Biochemist: The target is the exodeoxyribonuclease VII small subunit from Bacteroidota, possibly just one domain of it: MTQKQTYTTAITELENILKQLENTEEINMDEIASKLKRASELMEFCKKQLHMIDQDLEKMIADLEK

The starting antibody Fv, numbered sequentially along each chain, is: VH: QVQLVQSGAEVKKPGASVKVSCKGSGYVFFFLTIHWVRQAPGQRLEWIGEILPFDGETKYNQKFKGRVTLTVDISASTAYMELSSLRSEDTAVYYCARGLLFLPADFDIWGQGTLVTVSS VL: DVVMTQSPLSLPVTPGEPASISCRSSQSVQTSFGINLLNWYLQKPGQSPQLLIYGASNRASGVPDRFSGSGSGTDFTLKISRVEAEDVGVYYCMQSRHSPPTFGQGTKVEIK

Predicted structure:
């Protein structure tokens, strides 16, 4: 089971992965592939979280206009 | 070294289209948004739109919707902005800029700018 | 669109003196979590813009600590504690809370 993932923890982990990938001279090919796969998973999680936040905001605005 | 390098200056006639390229290097192009911003002479900066290479998702400033198309070529680490139906008021320096991960519009690296001149 | 209004639009300064630039938005740029999506950029003569401050008060990497940002909601300030000759250029605030992101008119800082 994955640990509780929040938008903040996911962004932090993704930023770390991208910084590591900028220094590819220190990372072997198998490790690069693993990090790219993890980065892609984090990207999907973050996009889903941002979509959910937008929907909640739209609902709150609509309620206030009543 | 992280950088964005843009294509050279363009001179166009009204009604034409222009396609500006923006090549990223020194970072993993796939995961960071590319934004486009223009600056007409003596005017404020104006956001045009963004594209995320990861899935090609775009967002456009409604002012330009219908005239601008943003694309990427992932294998070339290059983003493109095409602006159609050019008018004299489209004369500007066009910048690409790299966005940070899911942080709105934190443009940490900018291209050198591409002057597009639209004249009769 | 959210209108960003900067003051002053022109700011002649003497080197070594402080400078202050105001930015006001027509709508709050604060998220429901209290984060102010307000950035400051400097465009030096003949150069592309560069990020100075993000999130209203956080300095970008490599930005000297003489630059500081403050404010919340609709009112924001950029301060330069001691202006240096290399600080000349046009300063822009930008909001990214509301789509589309929008910039202020710019404040031209120059040595008098």
């Amino acid at each position: 089971m994955t640990q509780k993932q929040t938008y903040t923890t996911a962004i932090t982990e993704l930023e770390n992965i991208l910084k590591q990938l900028e220094n590819t001279e220190e990372i072997n090919m198998d490790e690069i592939a693993s990090k790219l796969k993890r980065a892609s998973e984090l990207m999907e999680f973050c996009k889903k979280q941002l979509h959910m936040i937008d929907q909640d905001l739209e609902k709150m605005i609509a309620d206030l206009e009543k | 070294q992280v950088q964005l390098v843009q294509s050279g200056a363009e001179v166009k006639k009204p009604g034409a289209s222009v396609k500006v390229s923006c090549k990223g290097s020194g970072y993993v192009f796939f995961f960071l948004t590319i934004h486009w911003v223009r600056q007409a002479p003596g005017q404020r900066l104006e956001w045009i739109g963004e594209i995320l290479p990861f899935d090609g998702e775009t967002k456009y400033n409604q002012k330009f919707k219908g005239r601008v198309t943003l694309t990427v070529d992932i294998s070339a680490s290059t983003a493109y902005m095409e602006l159609s139906s050019l008018r004299s008021e489209d004369t500007a320096v066009y910048y690409c800029a790299r966005g940070l991960l899911f942080l709105p519009a934190d443009f940490d690296i900018w291209g050198q700018g591409t002057l597009v001149t639209v004249s009769s | 669109d959210v209108v960003m209004t900067q003051s002053p639009l022109s700011l002649p300064v003497t080197p070594g003196e402080p400078a202050s630039i105001s930015c006001r938005s027509s709508q709050s740029v604060q998220t429901s979590f209290g984060i102010n999506l307000l950035n400051w950029y400097l465009q030096k003569p003949g150069q592309s813009p560069q990020l100075l401050i993000y999130g209203a008060s956080n300095r970008a990497s490599g930005v000297p600590d003489r630059f500081s940002g403050s404010g919340s909601g609709t009112d924001f300030t950029l301060k330069i504690s001691r202006v240096e000759a290399e600080d000349v250029g046009v300063y822009y605030c930008m909001q990214s809370r509301h789509s589309p992101p929008t910039f202020g008119q710019g404040t031209k800082v120059e040595i008098k």

Structural biologist: All the structures and binding changes here come from computed predictions of the interface, not from measurements.

Biochemist: Are heavy D55N and F102N likely to strengthen binding?

Structural biologist: No, they probably weaken it. They remove a charge from CDR-H2 and an aromatic ring from CDR-H3, but neither the start nor this variant can be placed reliably on the target, so contacts offer no explanation.

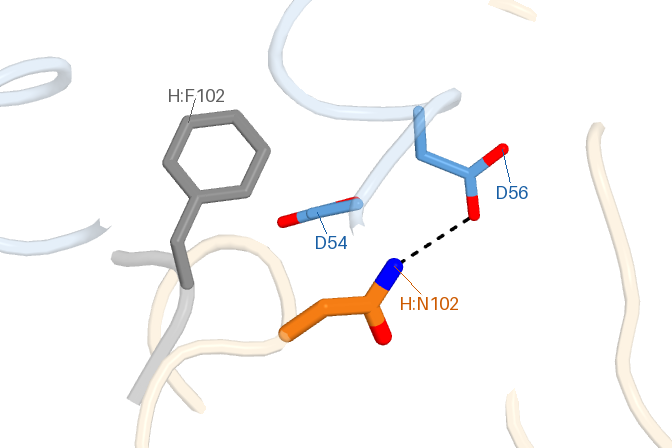
Heavy F102N near target D54 and D56, with the old binder overlaid on the new pose; old side chains are gray, new ones orange and target residues blue. In every panel, a dashed line is a polar contact in that particular model; only those that persist from model to model count as bonds in the text.

Biochemist: Does the variant with heavy F54W and L101F plus light V29L and Q30L hold on more tightly?

Structural biologist: Seemingly not; its predicted grip stays similar. Both heavy substitutions enlarge hydrophobic side chains, yet the binding geometry remains uncertain. We keep the start.

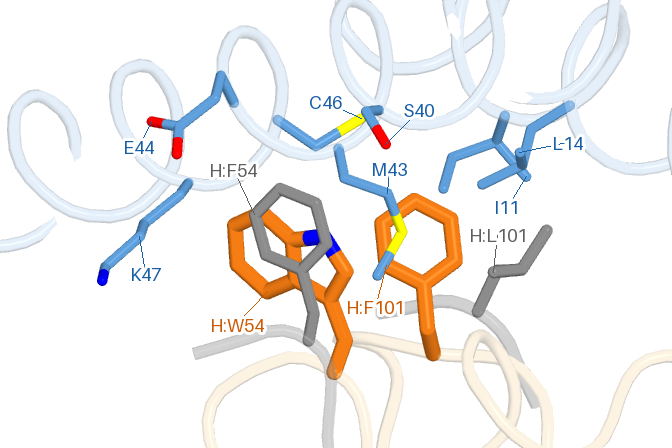
Heavy L101F and F54W, with target I11, L14, M43 and K47.

Biochemist: If we make heavy L32R and L101V, do we lose affinity?

Structural biologist: No, predicted affinity is kept. Where the start has no dependable contacts, heavy V101 rests against target L14, and heavy R32 in CDR-H1 grazes target L18 and E22. That brings no clear advantage, so neither is retained.

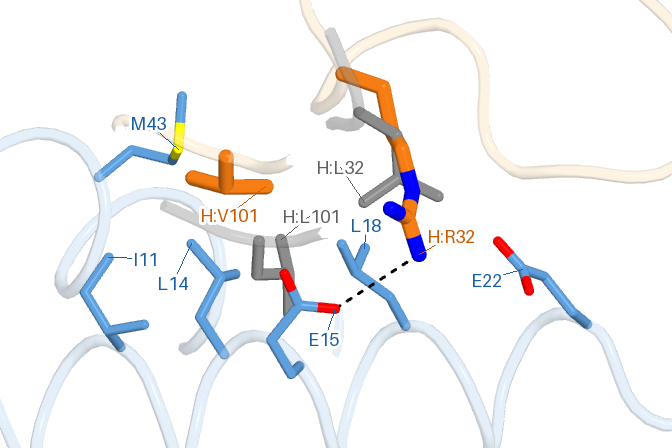
Heavy L101V and L32R, with target L14, L18 and E22.

Biochemist: Are heavy L52I, F54I, R98Y and F102H likely to improve binding?

Structural biologist: No, they are predicted to weaken it. CDR-H2 and CDR-H3 each give up a phenylalanine, which may cost nonpolar surface, but there is no trustworthy pose to check that against.

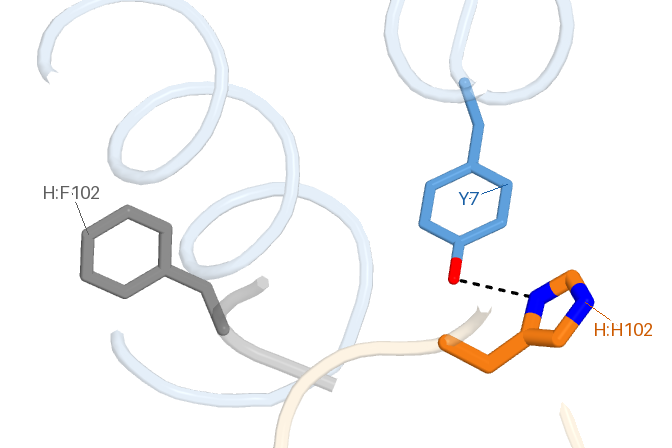
Heavy F102H near target Y7, with the old binder overlaid on the new pose.

Biochemist: Do heavy F31L and D106Y give a tighter hold?

Structural biologist: Seemingly not; the modelled grip loosens. CDR-H1 loses a ring, and CDR-H3 trades an acid for one. With the placement unresolved, I can't blame either alone.

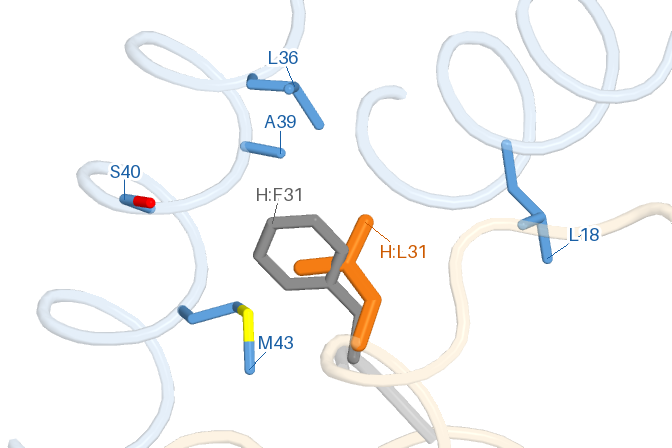
Heavy F31L, with target L18, L36, A39, S40 and M43.

Biochemist: If we make heavy Y27S, V28L, F54L and D55R, do we lose affinity?

Structural biologist: Yes, computed affinity falls. Two aromatic rings go and a charge reverses across CDR-H1 and CDR-H2, though no reliable contacts show which matters.

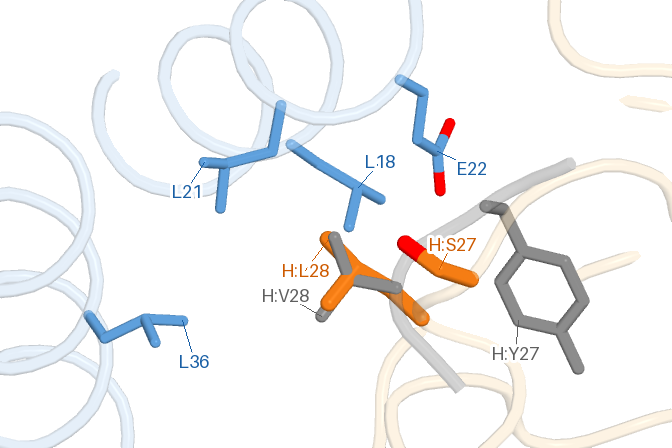
Heavy V28L and Y27S, with target L18, L21, E22 and L36.

Biochemist: Are heavy F31E, L52Y, F54M and D55I likely to strengthen binding?

Structural biologist: No, I expect weaker binding. Glutamate would be costly to bury in place of phenylalanine, but that is conjecture while the antibody's position is unsettled.

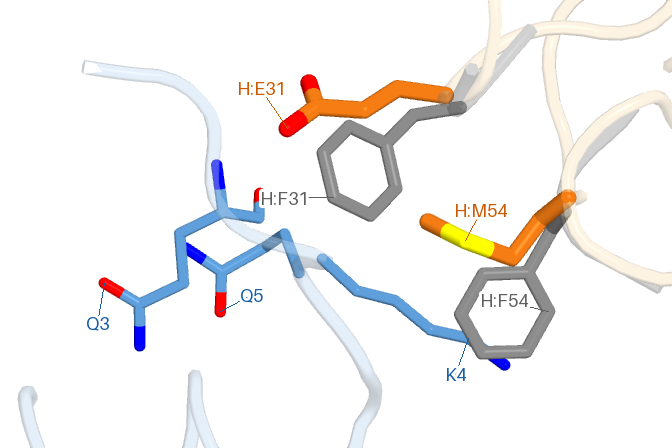
Heavy F31E and F54M near target Q3, K4 and Q5, with the old binder overlaid on the new pose.

Biochemist: Does the variant with heavy V28L, F31M and F102R plus light R97G grip more tightly?

Structural biologist: Seemingly not; its predicted hold slackens. Flexible side chains, one charged, replace two rings, but the geometry is too uncertain to explain the loss. The start remains the best design so far.

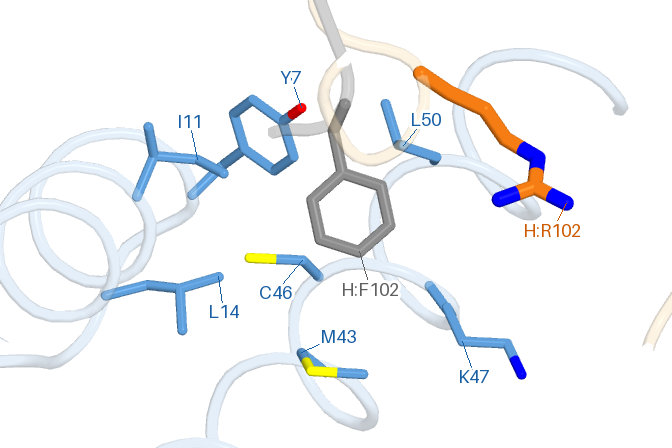
Heavy F102R, with target Y7, I11, L14 and L50.

Biochemist: If we make heavy F30K, P53A, L101F and L103H, do we lose affinity?

Structural biologist: No, we are predicted to gain it, and a credible pose emerges. Heavy F101 settles against target I11, M43, C46 and L50, a nonpolar helical surface that suits a broad ring. Heavy K30 hydrogen-bonds to target S40, heavy H103 brushes target E15, and heavy A53 has no consistent contact.

Heavy L101F also appears in an earlier neutral variant, so it can't take the credit alone. All four substitutions carry forward.

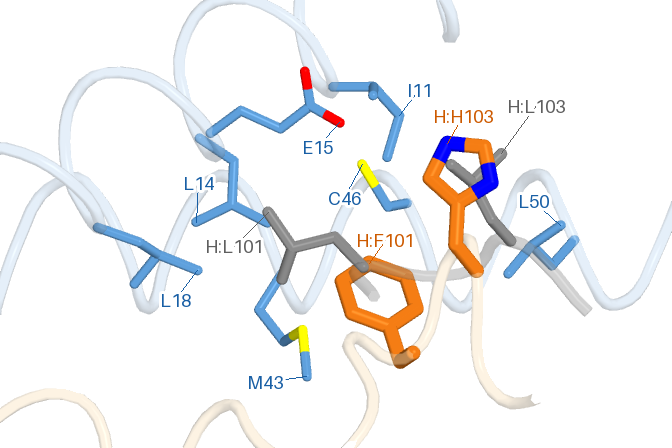
Heavy L101F and L103H, with target I11, E15, M43, C46 and L50.

Biochemist: On that design, are heavy L52Y, R98Y, L100Q and F101Y likely to strengthen binding?

Structural biologist: No, they are predicted to weaken it greatly, and the pose becomes unreliable. Tyrosine can't reproduce heavy R98's salt bridge to target E22, and at heavy 101 it brings a hydroxyl to a greasy patch. Either could hurt. Heavy L52 and L100 have less to lose, only skimming target K47 and L18, respectively.

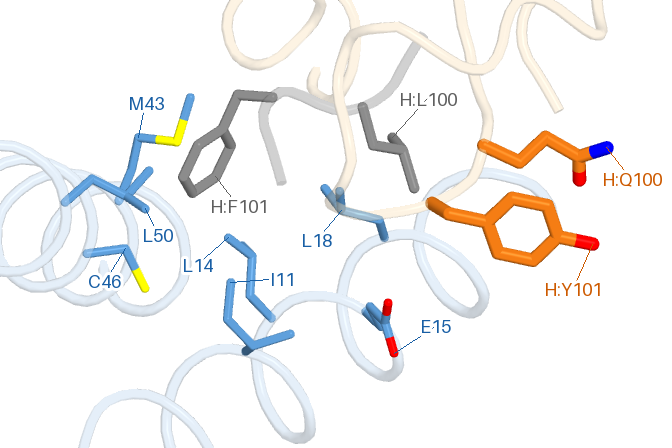
Heavy F101Y and L100Q overlaid on the earlier pose, with target I11, L18, M43 and L50.

Biochemist: Does the variant with heavy K30S, F31N and L100F plus light S32T hold on more tightly?

Structural biologist: Seemingly not; its modelled grip loosens sharply, leaving no clear pose. In the best design so far, heavy F31 nestles among target L18, L36, A39, S40 and M43, a site that small, polar asparagine probably fills poorly. Heavy K30's hydrogen bond and heavy L100's glancing contact are also at stake, while light S32 has no steady partner.

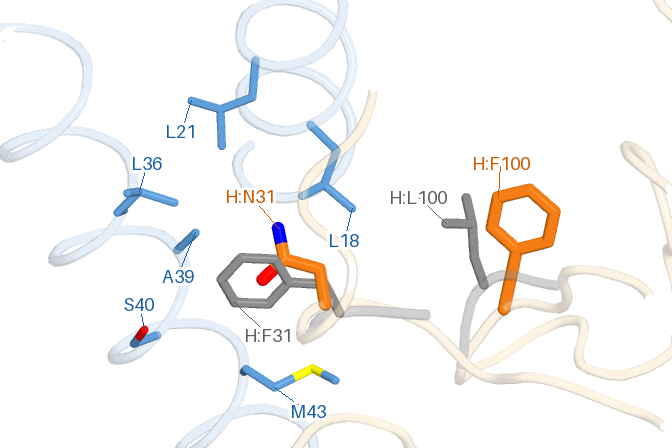
Heavy F31N and L100F overlaid on the earlier pose, with target L18, L36, A39 and M43.

Biochemist: If we make heavy E57W and F102N, do we lose affinity?

Structural biologist: Yes, predicted affinity falls steeply, and the placement becomes doubtful. Heavy E57 forms a salt bridge with target K47, and heavy F102 lies against target I11, L14 and E15. Tryptophan lacks the charge and asparagine the nonpolar surface. Both variants containing heavy F102N do worse, though neither isolates it.

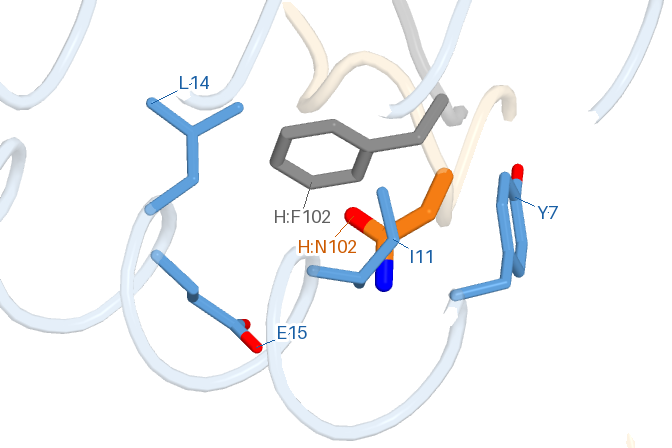
Heavy F102N, with target Y7, I11, L14 and E15.

Biochemist: Are heavy L100Y and D106A likely to strengthen binding?

Structural biologist: Yes, likely, according to the prediction. Heavy Y100 packs against target L18, which the leucine hardly reaches, so the larger ring plausibly helps. Heavy 106 has no steady target contact before or after, though it could act indirectly. Elsewhere, heavy H103 gains a hydrogen bond to target E15, while heavy F54 loses its packing against target K47. Both substitutions stay.

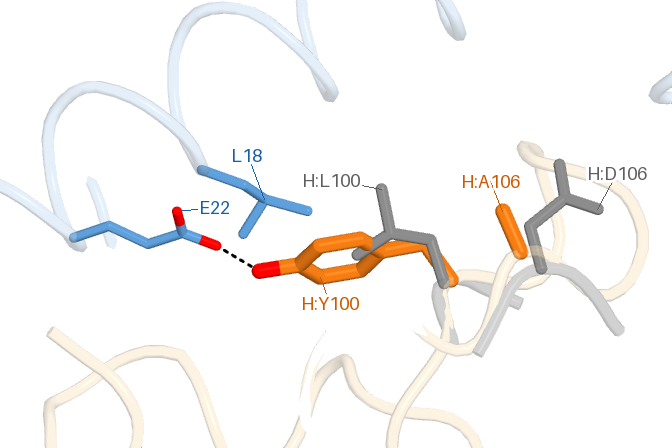
Heavy L100Y and D106A, with target L18 and E22.

Biochemist: Do heavy K30R, E50K, D55E and A105I tighten the hold?

Structural biologist: Seemingly not; the computed grip is far looser, with no dependable pose. Heavy D55 forms a salt bridge with target K47, and glutamate's extra length may spoil that pairing. Heavy K30 now only grazes target S40. Heavy E50 and A105 lack stable target contacts, but reversed charge or added bulk there might distort the loops.

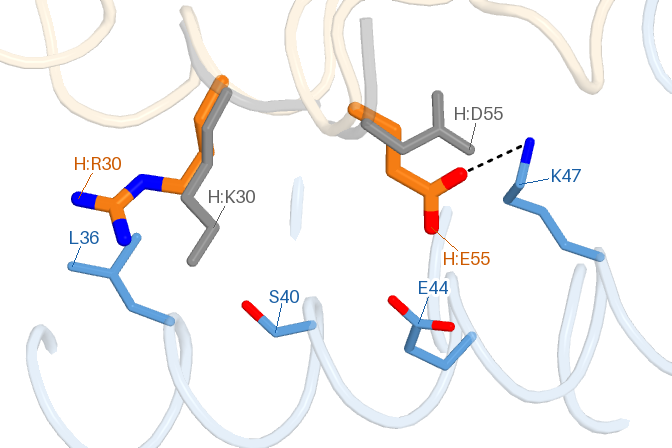
Heavy D55E and K30R, with target L36, S40, E44 and K47.

Biochemist: If we make heavy T33I and L52D plus light I35V and S99L, do we lose affinity?

Structural biologist: No, we gain predicted affinity. Heavy L52 leans against target K47, whereas aspartate there forms a salt bridge with it. Heavy F54 regains its packing on that lysine, and heavy E57 loses its bridge to it. The new charge pairing is a plausible cause, but the other substitutions may contribute despite having no steady target contact. This becomes the best design so far.

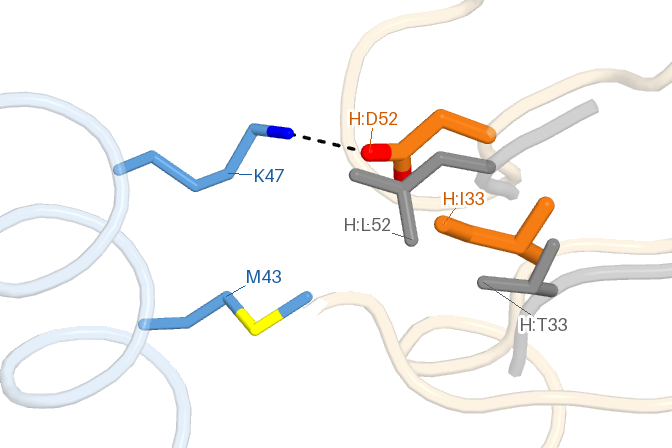
Heavy L52D and T33I, with target M43 and K47.

Biochemist: Are heavy G99S and light V29L, T31S and P101Y likely to strengthen binding?

Structural biologist: Yes, that is the prediction, and we keep them. None of these positions touches the target consistently before or after, and heavy V28 loses its packing against target L18, so contacts don't explain the gain. Replacing glycine and proline might alter the loops' preferred shapes.

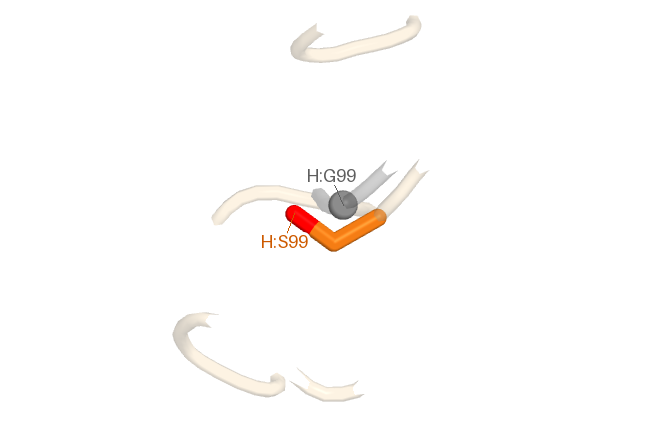
Heavy G99S, with no target residue near enough to draw.

Biochemist: Which design comes out best overall?

Structural biologist: That last variant, which is predicted to bind far better than the start, with moderate confidence in its interface: VH: QVQLVQSGAEVKKPGASVKVSCKGSGYVFKFLIIHWVRQAPGQRLEWIGEIDAFDGETKYNQKFKGRVTLTVDISASTAYMELSSLRSEDTAVYYCARSYFFHPAAFDIWGQGTLVTVSS VL: DVVMTQSPLSLPVTPGEPASISCRSSQSLQSSFGVNLLNWYLQKPGQSPQLLIYGASNRASGVPDRFSGSGSGTDFTLKISRVEAEDVGVYYCMQSRHLPYTFGQGTKVEIK

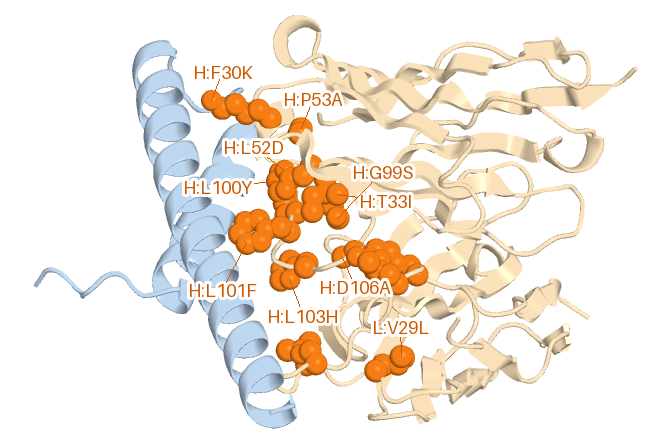
The final complex, with the target pale blue, the binder pale orange and side chains that differ from the start as orange spheres.

Biochemist: So what does this target want from a binder?

Structural biologist: The predictions favor heavy-chain aromatic rings spread over its nonpolar helical surfaces. Heavy F101 covers target I11, L14, M43, C46 and L50, while heavy F31, Y100 and F102 converge on target L18. Heavy F54 lies along target S40, M43, E44 and K47. Heavy Y27 extends the patch to target T24, I32 and L36, and the smaller heavy V28 meets target L21 and E22.

They also favor matched polar partners: acidic heavy D52 and D55 for target K47, basic heavy R98 and hydrogen-bonding heavy Y100 for target E22, and hydrogen bonds from heavy K30 to target S40 and heavy H103 to target E15.

They argue against small or polar replacements for heavy F31 and F102, a hydroxyl on heavy F101, and disturbing the salt bridges of heavy D55 and R98. Because the substitutions come in groups, each of those warnings is an inference.